The target is a PqqD family protein from Lachnospiraceae.

Target sequence: MERDEKSSVTLSSSETQEHLPEGTKEENVRVFRANPNFLLREVAGESVLVPVGEAGMFENSVISLNETCSFLWKLFQEPRSAEDVIAEARKEYSDPDGEMEQGIKDFIREYLQYGLLKEE

Starting antibody Fv (heavy chain H: and light chain L:, each numbered sequentially): VH: QITLKESGPTLVKPTQTLTLTCTVSGFSLTKYGVHWIRQPPGKALEWLGVILLEGLVLQNAAFMSRLTITKDNSKNQVVLTMNNMDPVDTATYYCARSMKSSTVIDYWGQGTLVTVSS VL: DIQMTQSPSSLSASVGDRVTITCKASQDIDDDLAWYQQKPGKAPKLLIYDASTRFTGVPDRFSGSGYGTDFTFTISSLQPEDIATYFCQQYYSKPQTFGQGTKLEIK

Co-folded model of the target and the binder:
Amino acid sequence: MERDEKSSVTLSSSETQEHLPEGTKEENVRVFRANPNFLLREVAGESVLVPVGEAGMFENSVISLNETCSFLWKLFQEPRSAEDVIAEARKEYSDPDGEMEQGIKDFIREYLQYGLLKEE
Amino acid sequence: QITLKESGPTLVKPTQTLTLTCTVSGFSLTKYGVHWIRQPPGKALEWLGVILLEGLVLQNAAFMSRLTITKDNSKNQVVLTMNNMDPVDTATYYCARSMKSSTVIDYWGQGTLVTVSS
Amino acid sequence: DIQMTQSPSSLSASVGDRVTITCKASQDIDDDLAWYQQKPGKAPKLLIYDASTRFTGVPDRFSGSGYGTDFTFTISSLQPEDIATYFCQQYYSKPQTFGQGTKLEIK
Repeated sequence: MERDEKSSVTLSSSETQEHLPEGTKEENVRVFRANPNFLLREVAGESVLVPVGEAGMFENSVISLNETCSFLWKLFQEPRSAEDVIAEARKEYSDPDGEMEQGIKDFIREYLQYGLLKEE
Repeated sequence: QITLKESGPTLVKPTQTLTLTCTVSGFSLTKYGVHWIRQPPGKALEWLGVILLEGLVLQNAAFMSRLTITKDNSKNQVVLTMNNMDPVDTATYYCARSMKSSTVIDYWGQGTLVTVSS
Repeated sequence: DIQMTQSPSSLSASVGDRVTITCKASQDIDDDLAWYQQKPGKAPKLLIYDASTRFTGVPDRFSGSGYGTDFTFTISSLQPEDIATYFCQQYYSKPQTFGQGTKLEIK
């Protein structure tokens, strides 16, 4: 499946990799989860995050996600590492430009910055 | 050398959909967010929203589902779509760059006046 | 929404004068405040962000201060090219909101 080039989410490059035991190589395997104060809803054909608790900086704004971001958000409903999410994305998307891995890492960085993901 | 330029129609009839394109140069849309802001004649600037590096869009709730902000990184373009235009939406529309790793606005486009009248 | 109120709405001063403009937020915004200059028919330009940090290339006669709700923008010695409208903006919360502006004229 081709990447949505009109979205700001660029699924990053994949690399040939073995499933290394991440915890044994890096004692700090990072795991992330979607902030439970935001729920994904479909409104008029658009995917949006709706605050259901403390919204912080988003109290009077609408948070919109494209199809690719909605997919990643759903994966983070359970605690997952970047590597876990990359593996799941490869089942659903092709990566012809080799950008999937970096795009997913960039997604995580941005959503952590705005408090939409939480590190566990 | 950082530039942003708004383009699109300058006259729109009520109920029509406005589409504005912001073309950027001197920076990558993969590294900087882009805001849309408008200024009605004689009134304060109003923030419409921002599209961030990975497609997260934050929009002013006052405009509800009227706004859509999208981008195409390879074309260096950010697009604002605003449906159901009304004469009160007459304004100069700006796109502007977000400072890296924040929502501070550092560089603005020249603006384009959009008039909504029957 | 956080309301930003500027004072004064207009100001007339002579070259060489010290000019002060204030901006008041309706609630605490820490130092998440920027000041902009806009000349007629031109794009706004960022002067100050984080209340007191001068943006690159901005002359040092422009300065800002404040924290919380009360903010001050100062031009230490007014120059002829400083004729413009000046406005503040908060980015503490969304929507980001702007002051109504202060029109500065030279006598």

All structures here were computed, and every verdict on binding came from a prediction of the interface rather than a measurement.

## Round 1: H:Leu56Gln

H:Leu56Gln, in CDR-H2, reduced predicted target engagement relative to the starting design. Glutamine put a polar amide in place of a hydrophobic branch of similar size. Neither version could be placed reliably on the target, so no contact explained the drop. The start remained the working design.

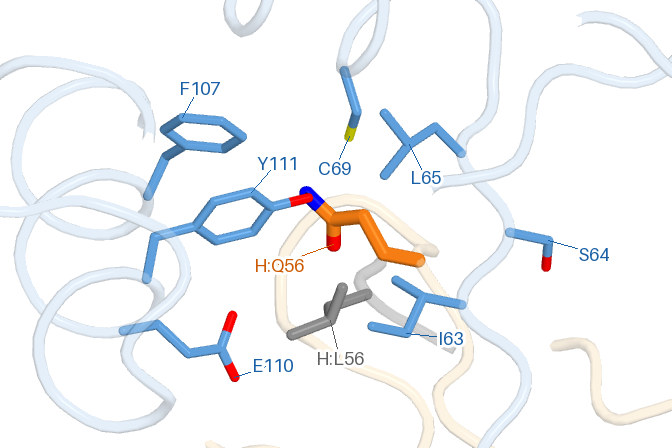
H:Leu56Gln with the old side chain in gray, the new one in orange, and target residues including Ile63, Leu65 and Tyr111 in blue. Here and below, any dashes link polar atoms that lie close in one sampled model; the description keeps to bonds found in a majority of the models.

## Round 2: H:Gln59Phe

The call for H:Gln59Phe was that predicted binding went down. This CDR-H2 mutation traded a flexible amide for an aromatic ring, but the docking was uncertain before and after, leaving the cause open. It was dropped.

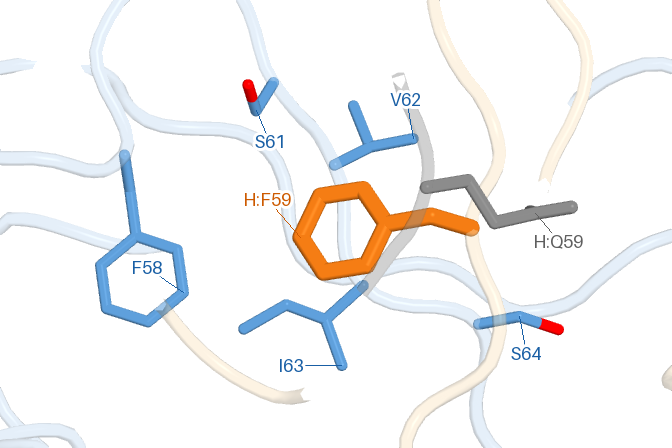
H:Gln59Phe with target Phe58 and Ser61 through Ser64.

## Round 3: H:Leu52Asn

Following H:Leu52Asn, the target was expected to be bound less well than by the working design. Making this CDR-H2 side chain smaller and polar left the binding mode unresolved, with no dependable contacts to interpret. Leucine stayed.

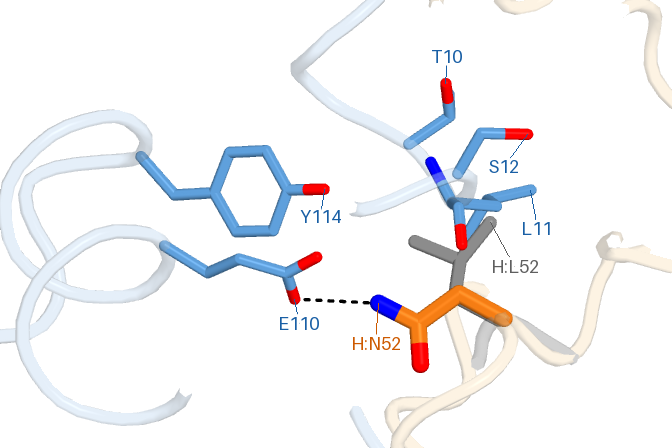
H:Leu52Asn, with the old binder laid onto the new pose and target residues including Glu110 and Tyr114.

## Round 4: H:Glu54Leu + L:Lys94Thr

Built from the starting design, the H:Glu54Leu + L:Lys94Thr variant was the stronger predicted binder, and the complex now had a well-defined arrangement. In CDR-H2, H:Leu54 rested against target Phe107 and hydrogen bonded through its backbone to target Asn66. In CDR-L3, L:Thr94 used both backbone and side chain to hydrogen bond with target Ser61 and the backbone of target Met57.

Leucine plausibly suited the aromatic ring better than glutamate, which may also have been repelled by target Asp106 and Glu110. Threonine offered a short-reach hydroxyl in place of a long, charged chain. Since the mutations arrived together, neither could take the credit alone. Both entered the working design.

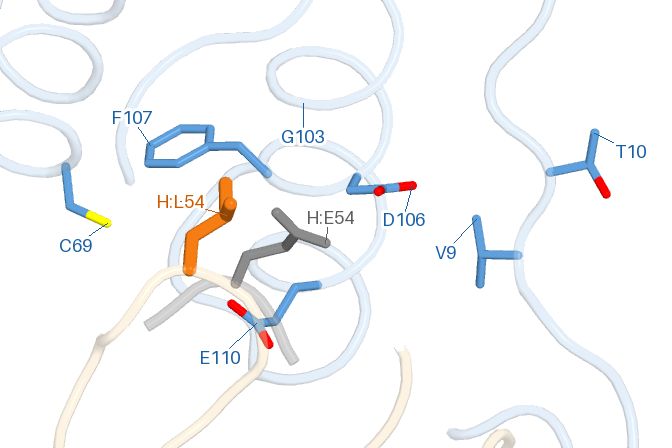
H:Glu54Leu with target residues including Asp106, Phe107 and Glu110.

## Round 5: H:Gln59Tyr + H:Ser101Asp

H:Gln59Tyr + H:Ser101Asp decreased the modelled affinity. H:Gln59 had paired backbone to backbone with Val62 on a target strand, while H:Ser101 in CDR-H3 had only grazed target Gln113. The variant had no reliable placement. A bulky ring might have disturbed the strand pairing, or the added charge might have been unwelcome, but the effects could not be separated. Neither was kept.

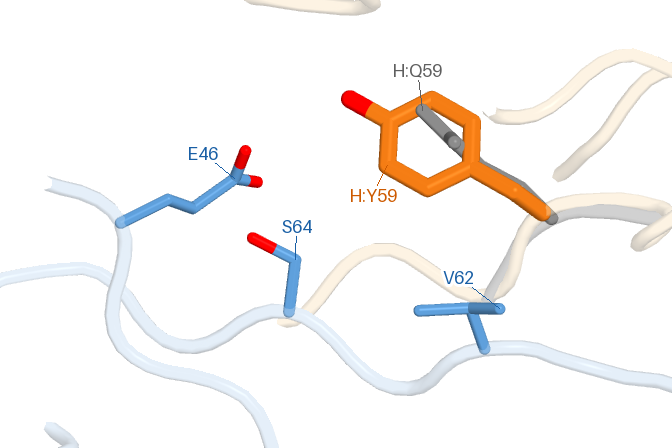
H:Gln59Tyr with target Glu46, Val62 and Ser64.

## Round 6: L:Tyr91Arg

With L:Tyr91Arg, computed engagement fell below that of the working design. This CDR-L3 tyrosine had made no consistent contact with the target, yet the docking became uncertain with arginine. The contacts did not explain this, though the ring may have supported neighbouring binder loops. Tyrosine was retained.

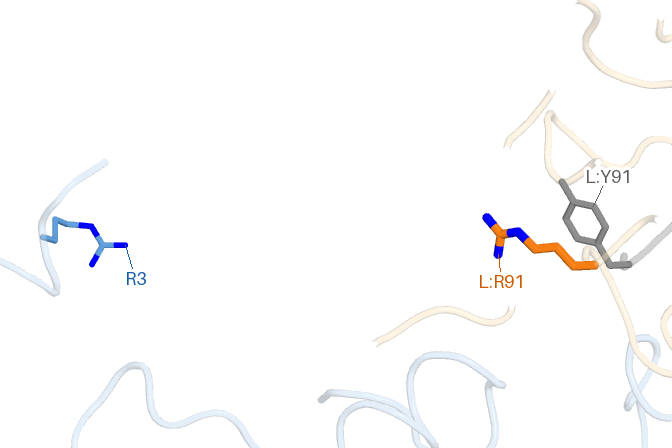
L:Tyr91Arg with target Arg3.

## Round 7: L:Asp32Trp + L:Thr53Glu

For L:Asp32Trp + L:Thr53Glu, predicted binding was sharply down. Neither original residue, in CDR-L1 and CDR-L2 respectively, had touched the target steadily. Adding a large indole and moving a negative charge left no trustworthy complex, and no direct contact accounted for the loss. The pair was discarded.

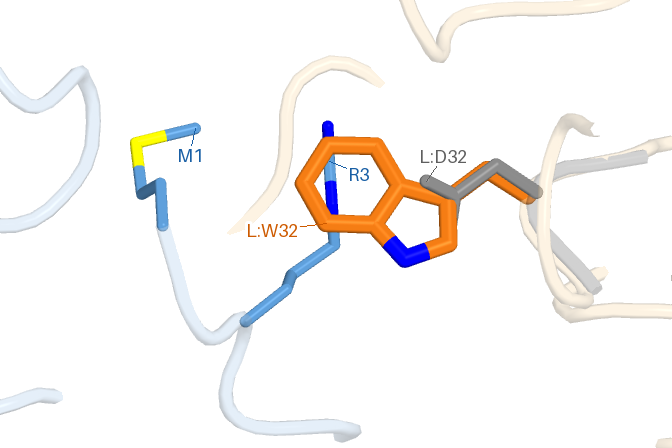
L:Asp32Trp, with the variant laid onto the earlier design's pose and target Met1 and Arg3.

## Round 8: H:Gln59Leu + L:Asp32Trp

After H:Gln59Leu + L:Asp32Trp, the target was predicted to be bound far more weakly. H:Gln59 had held target Val62 through its backbone, whereas L:Asp32 had lacked a steady partner, and the variant could not be placed with confidence. Leucine can make the same backbone bond, so that contact alone was no explanation. Tryptophan had now appeared in two large losses, but never by itself. The working design stood.

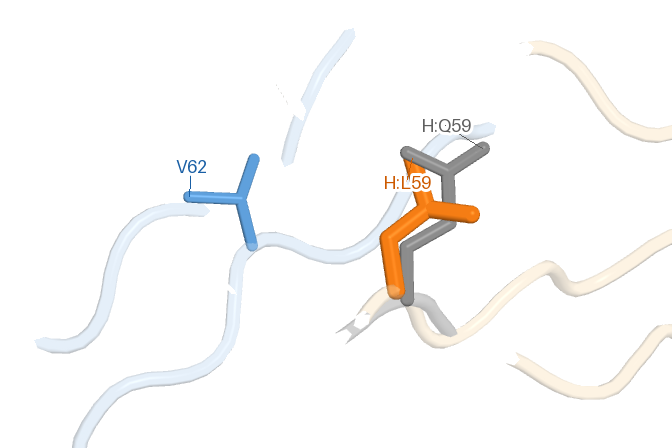
H:Gln59Leu with target Val62.

## Round 9: H:Leu52Tyr

The H:Leu52Tyr variant was a much weaker predicted binder than the working design. H:Leu52 had nestled against Glu110 and Tyr114 on a target helix, and with tyrosine the binding mode became unclear. Together with the earlier asparagine result, this suggested a site for a medium-sized hydrophobe, with tyrosine too bulky and asparagine too polar. Leucine stayed again.

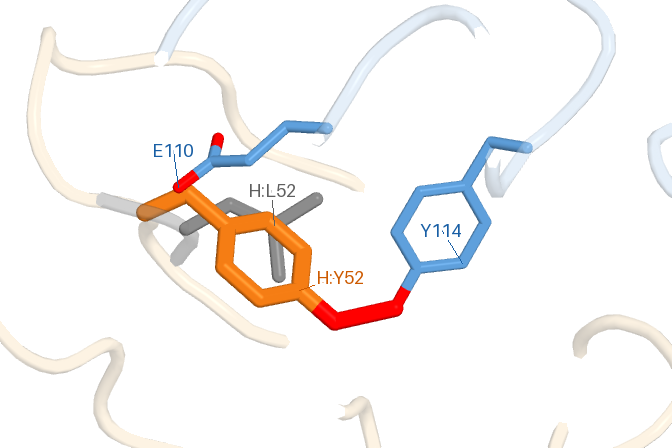
H:Leu52Tyr with target Glu110 and Tyr114.

## Round 10: L:Thr94Val

L:Thr94Val greatly decreased the computed affinity. Valine has nearly the shape of threonine but lacks the hydroxyl that had bonded to target Ser61 and the backbone of target Met57. No dependable docking remained, which suggested that the polar bonds mattered beyond simply filling the space. Threonine was kept.

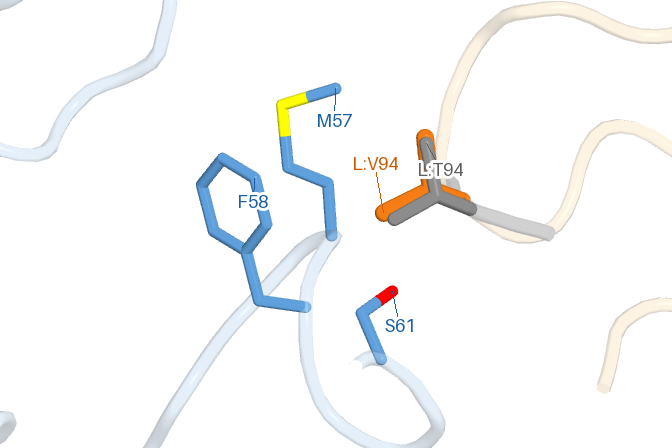
L:Thr94Val with target Met57, Phe58 and Ser61.

## Round 11: H:Leu58Tyr

H:Leu58Tyr strongly reduced predicted engagement relative to the working design. This CDR-H2 leucine had sat among target Phe58, Ile63 and Tyr114, while the tyrosine variant had no settled position. That hydrophobic cluster probably had little room for a longer, rigid ring with a polar tip. The mutation was set aside.

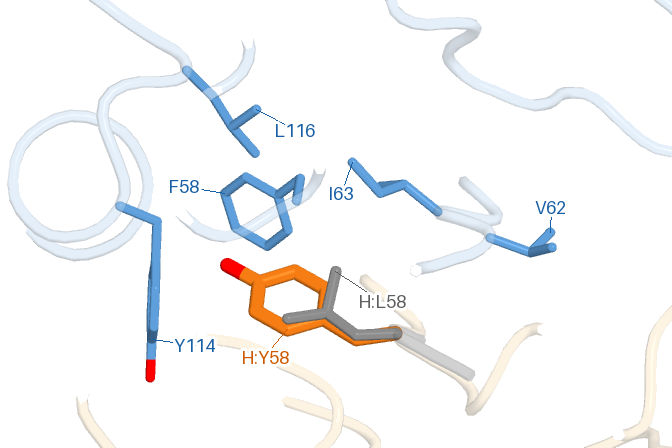
H:Leu58Tyr with target residues including Phe58, Ile63 and Tyr114.

## Round 12: H:Thr103Pro

The call for H:Thr103Pro was a large rise in predicted binding. At this CDR-H3 position both residues leaned on target Tyr114, but with proline the binder shifted. The backbones of H:Lys100 and H:Ser101 gained hydrogen bonds to target Gln113, and H:Leu56 reached target Leu116. In exchange, H:Leu58 lost contact with target Tyr114, and L:Thr94 lost its side-chain bond to the backbone of target Met57.

Proline restricts the backbone, so it may have held the loop in a shape suited to the target helix. It joined the working design.

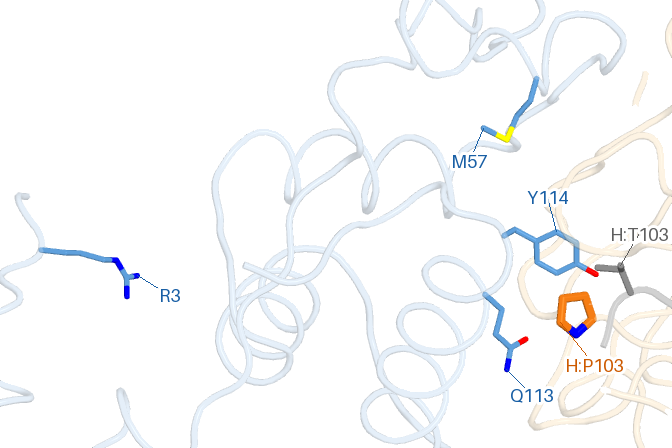
H:Thr103Pro with target Arg3, Met57, Gln113 and Tyr114.

## Round 13: H:Gly33Tyr + H:Leu53Arg

Following H:Gly33Tyr + H:Leu53Arg, the target was expected to be bound far less well. H:Gly33 in CDR-H1 had just brushed target Glu110. H:Leu53 in CDR-H2 had lain across target Asp106 and Glu110, with a backbone hydrogen bond to the latter.

Arginine might look a natural partner for those acids, yet the variant gave no credible complex. Lost leucine packing or crowding by the new tyrosine could each have been responsible. Neither mutation went forward.

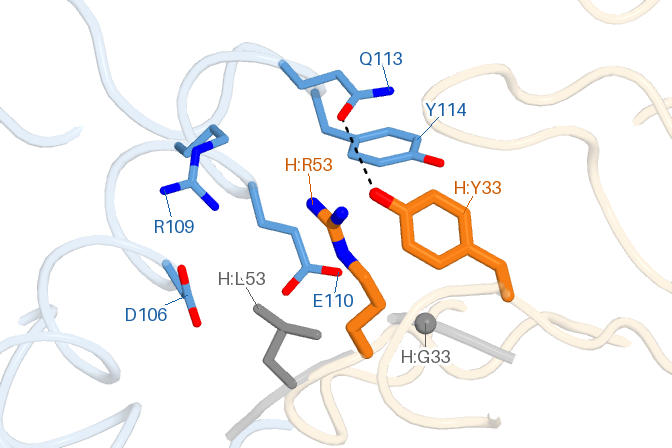
H:Gly33Tyr + H:Leu53Arg with target residues including Asp106, Arg109 and Glu110.

## Round 14: H:Leu56Ala

Made from the working design, the H:Leu56Ala variant was by a wide margin the stronger predicted binder. Leucine had touched target Ile63, Leu65, Tyr111 and Leu116, whereas alanine sat against target Cys69. Meanwhile H:Val50 gained contact with target Tyr114, and H:Leu58 regained it.

Trimming the side chain probably let CDR-H2 settle more snugly as a whole. That reading also fitted the glutamine result, since glutamine had added polarity without relieving the bulk. Alanine was carried forward.

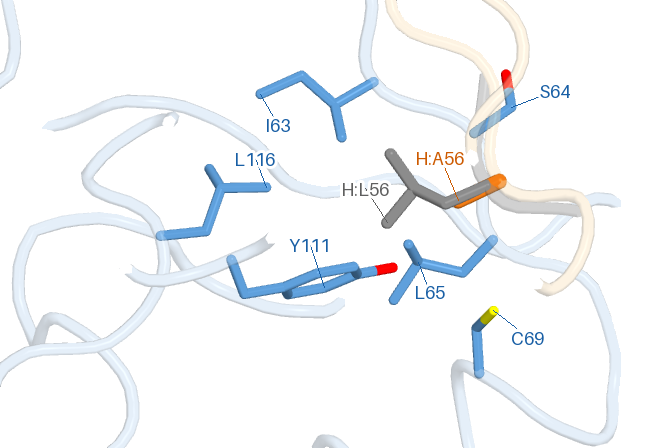
H:Leu56Ala with target residues including Ile63, Leu65, Cys69 and Tyr111.

## The final design and what the predictions favored

The best design overall carried H:Glu54Leu + H:Leu56Ala + H:Thr103Pro + L:Lys94Thr. It had a confidently modelled interface and was predicted to bind far better than the start.

Final sequence: VH: QITLKESGPTLVKPTQTLTLTCTVSGFSLTKYGVHWIRQPPGKALEWLGVILLLGAVLQNAAFMSRLTITKDNSKNQVVLTMNNMDPVDTATYYCARSMKSSPVIDYWGQGTLVTVSS VL: DIQMTQSPSSLSASVGDRVTITCKASQDIDDDLAWYQQKPGKAPKLLIYDASTRFTGVPDRFSGSGYGTDFTFTISSLQPEDIATYFCQQYYSTPQTFGQGTKLEIK

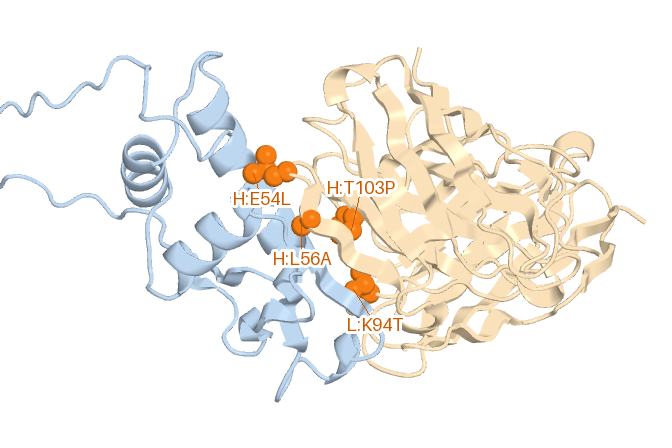
The whole final complex, with the target in pale blue, the binder in pale orange and side chains that differ from the start as orange spheres.

CDR-H2 carried much of the interface. H:Val57 and H:Gln59 paired through their backbones with target Ser64 and Val62, while H:Val50, H:Leu52 and H:Leu58 gathered around target Tyr114. H:Leu53 and H:Leu54 covered the helix around target Phe107, beside a salt bridge from H:Lys31 in CDR-H1 to target Asp106. CDR-H3 added backbone bonds to target Arg109 and Gln113, and CDR-L3 held the stretch from target Met57 to Ser61.

The predictions favored leucine-sized hydrophobes at H:52 and H:58, and probably at H:53 and H:54, which were only changed in pairs. They also favored a small alanine at H:56, glutamine at H:59, proline at H:103 and the threonine hydroxyl at L:94. They went against tyrosine at H:52 or H:58, polar amides at H:52 or H:56, aromatic rings at H:59, arginine at L:91, and the combinations that put large rings at H:33 or L:32. Overall, they preferred compact side chains that appeared to let the loops lie close enough for backbone hydrogen bonds.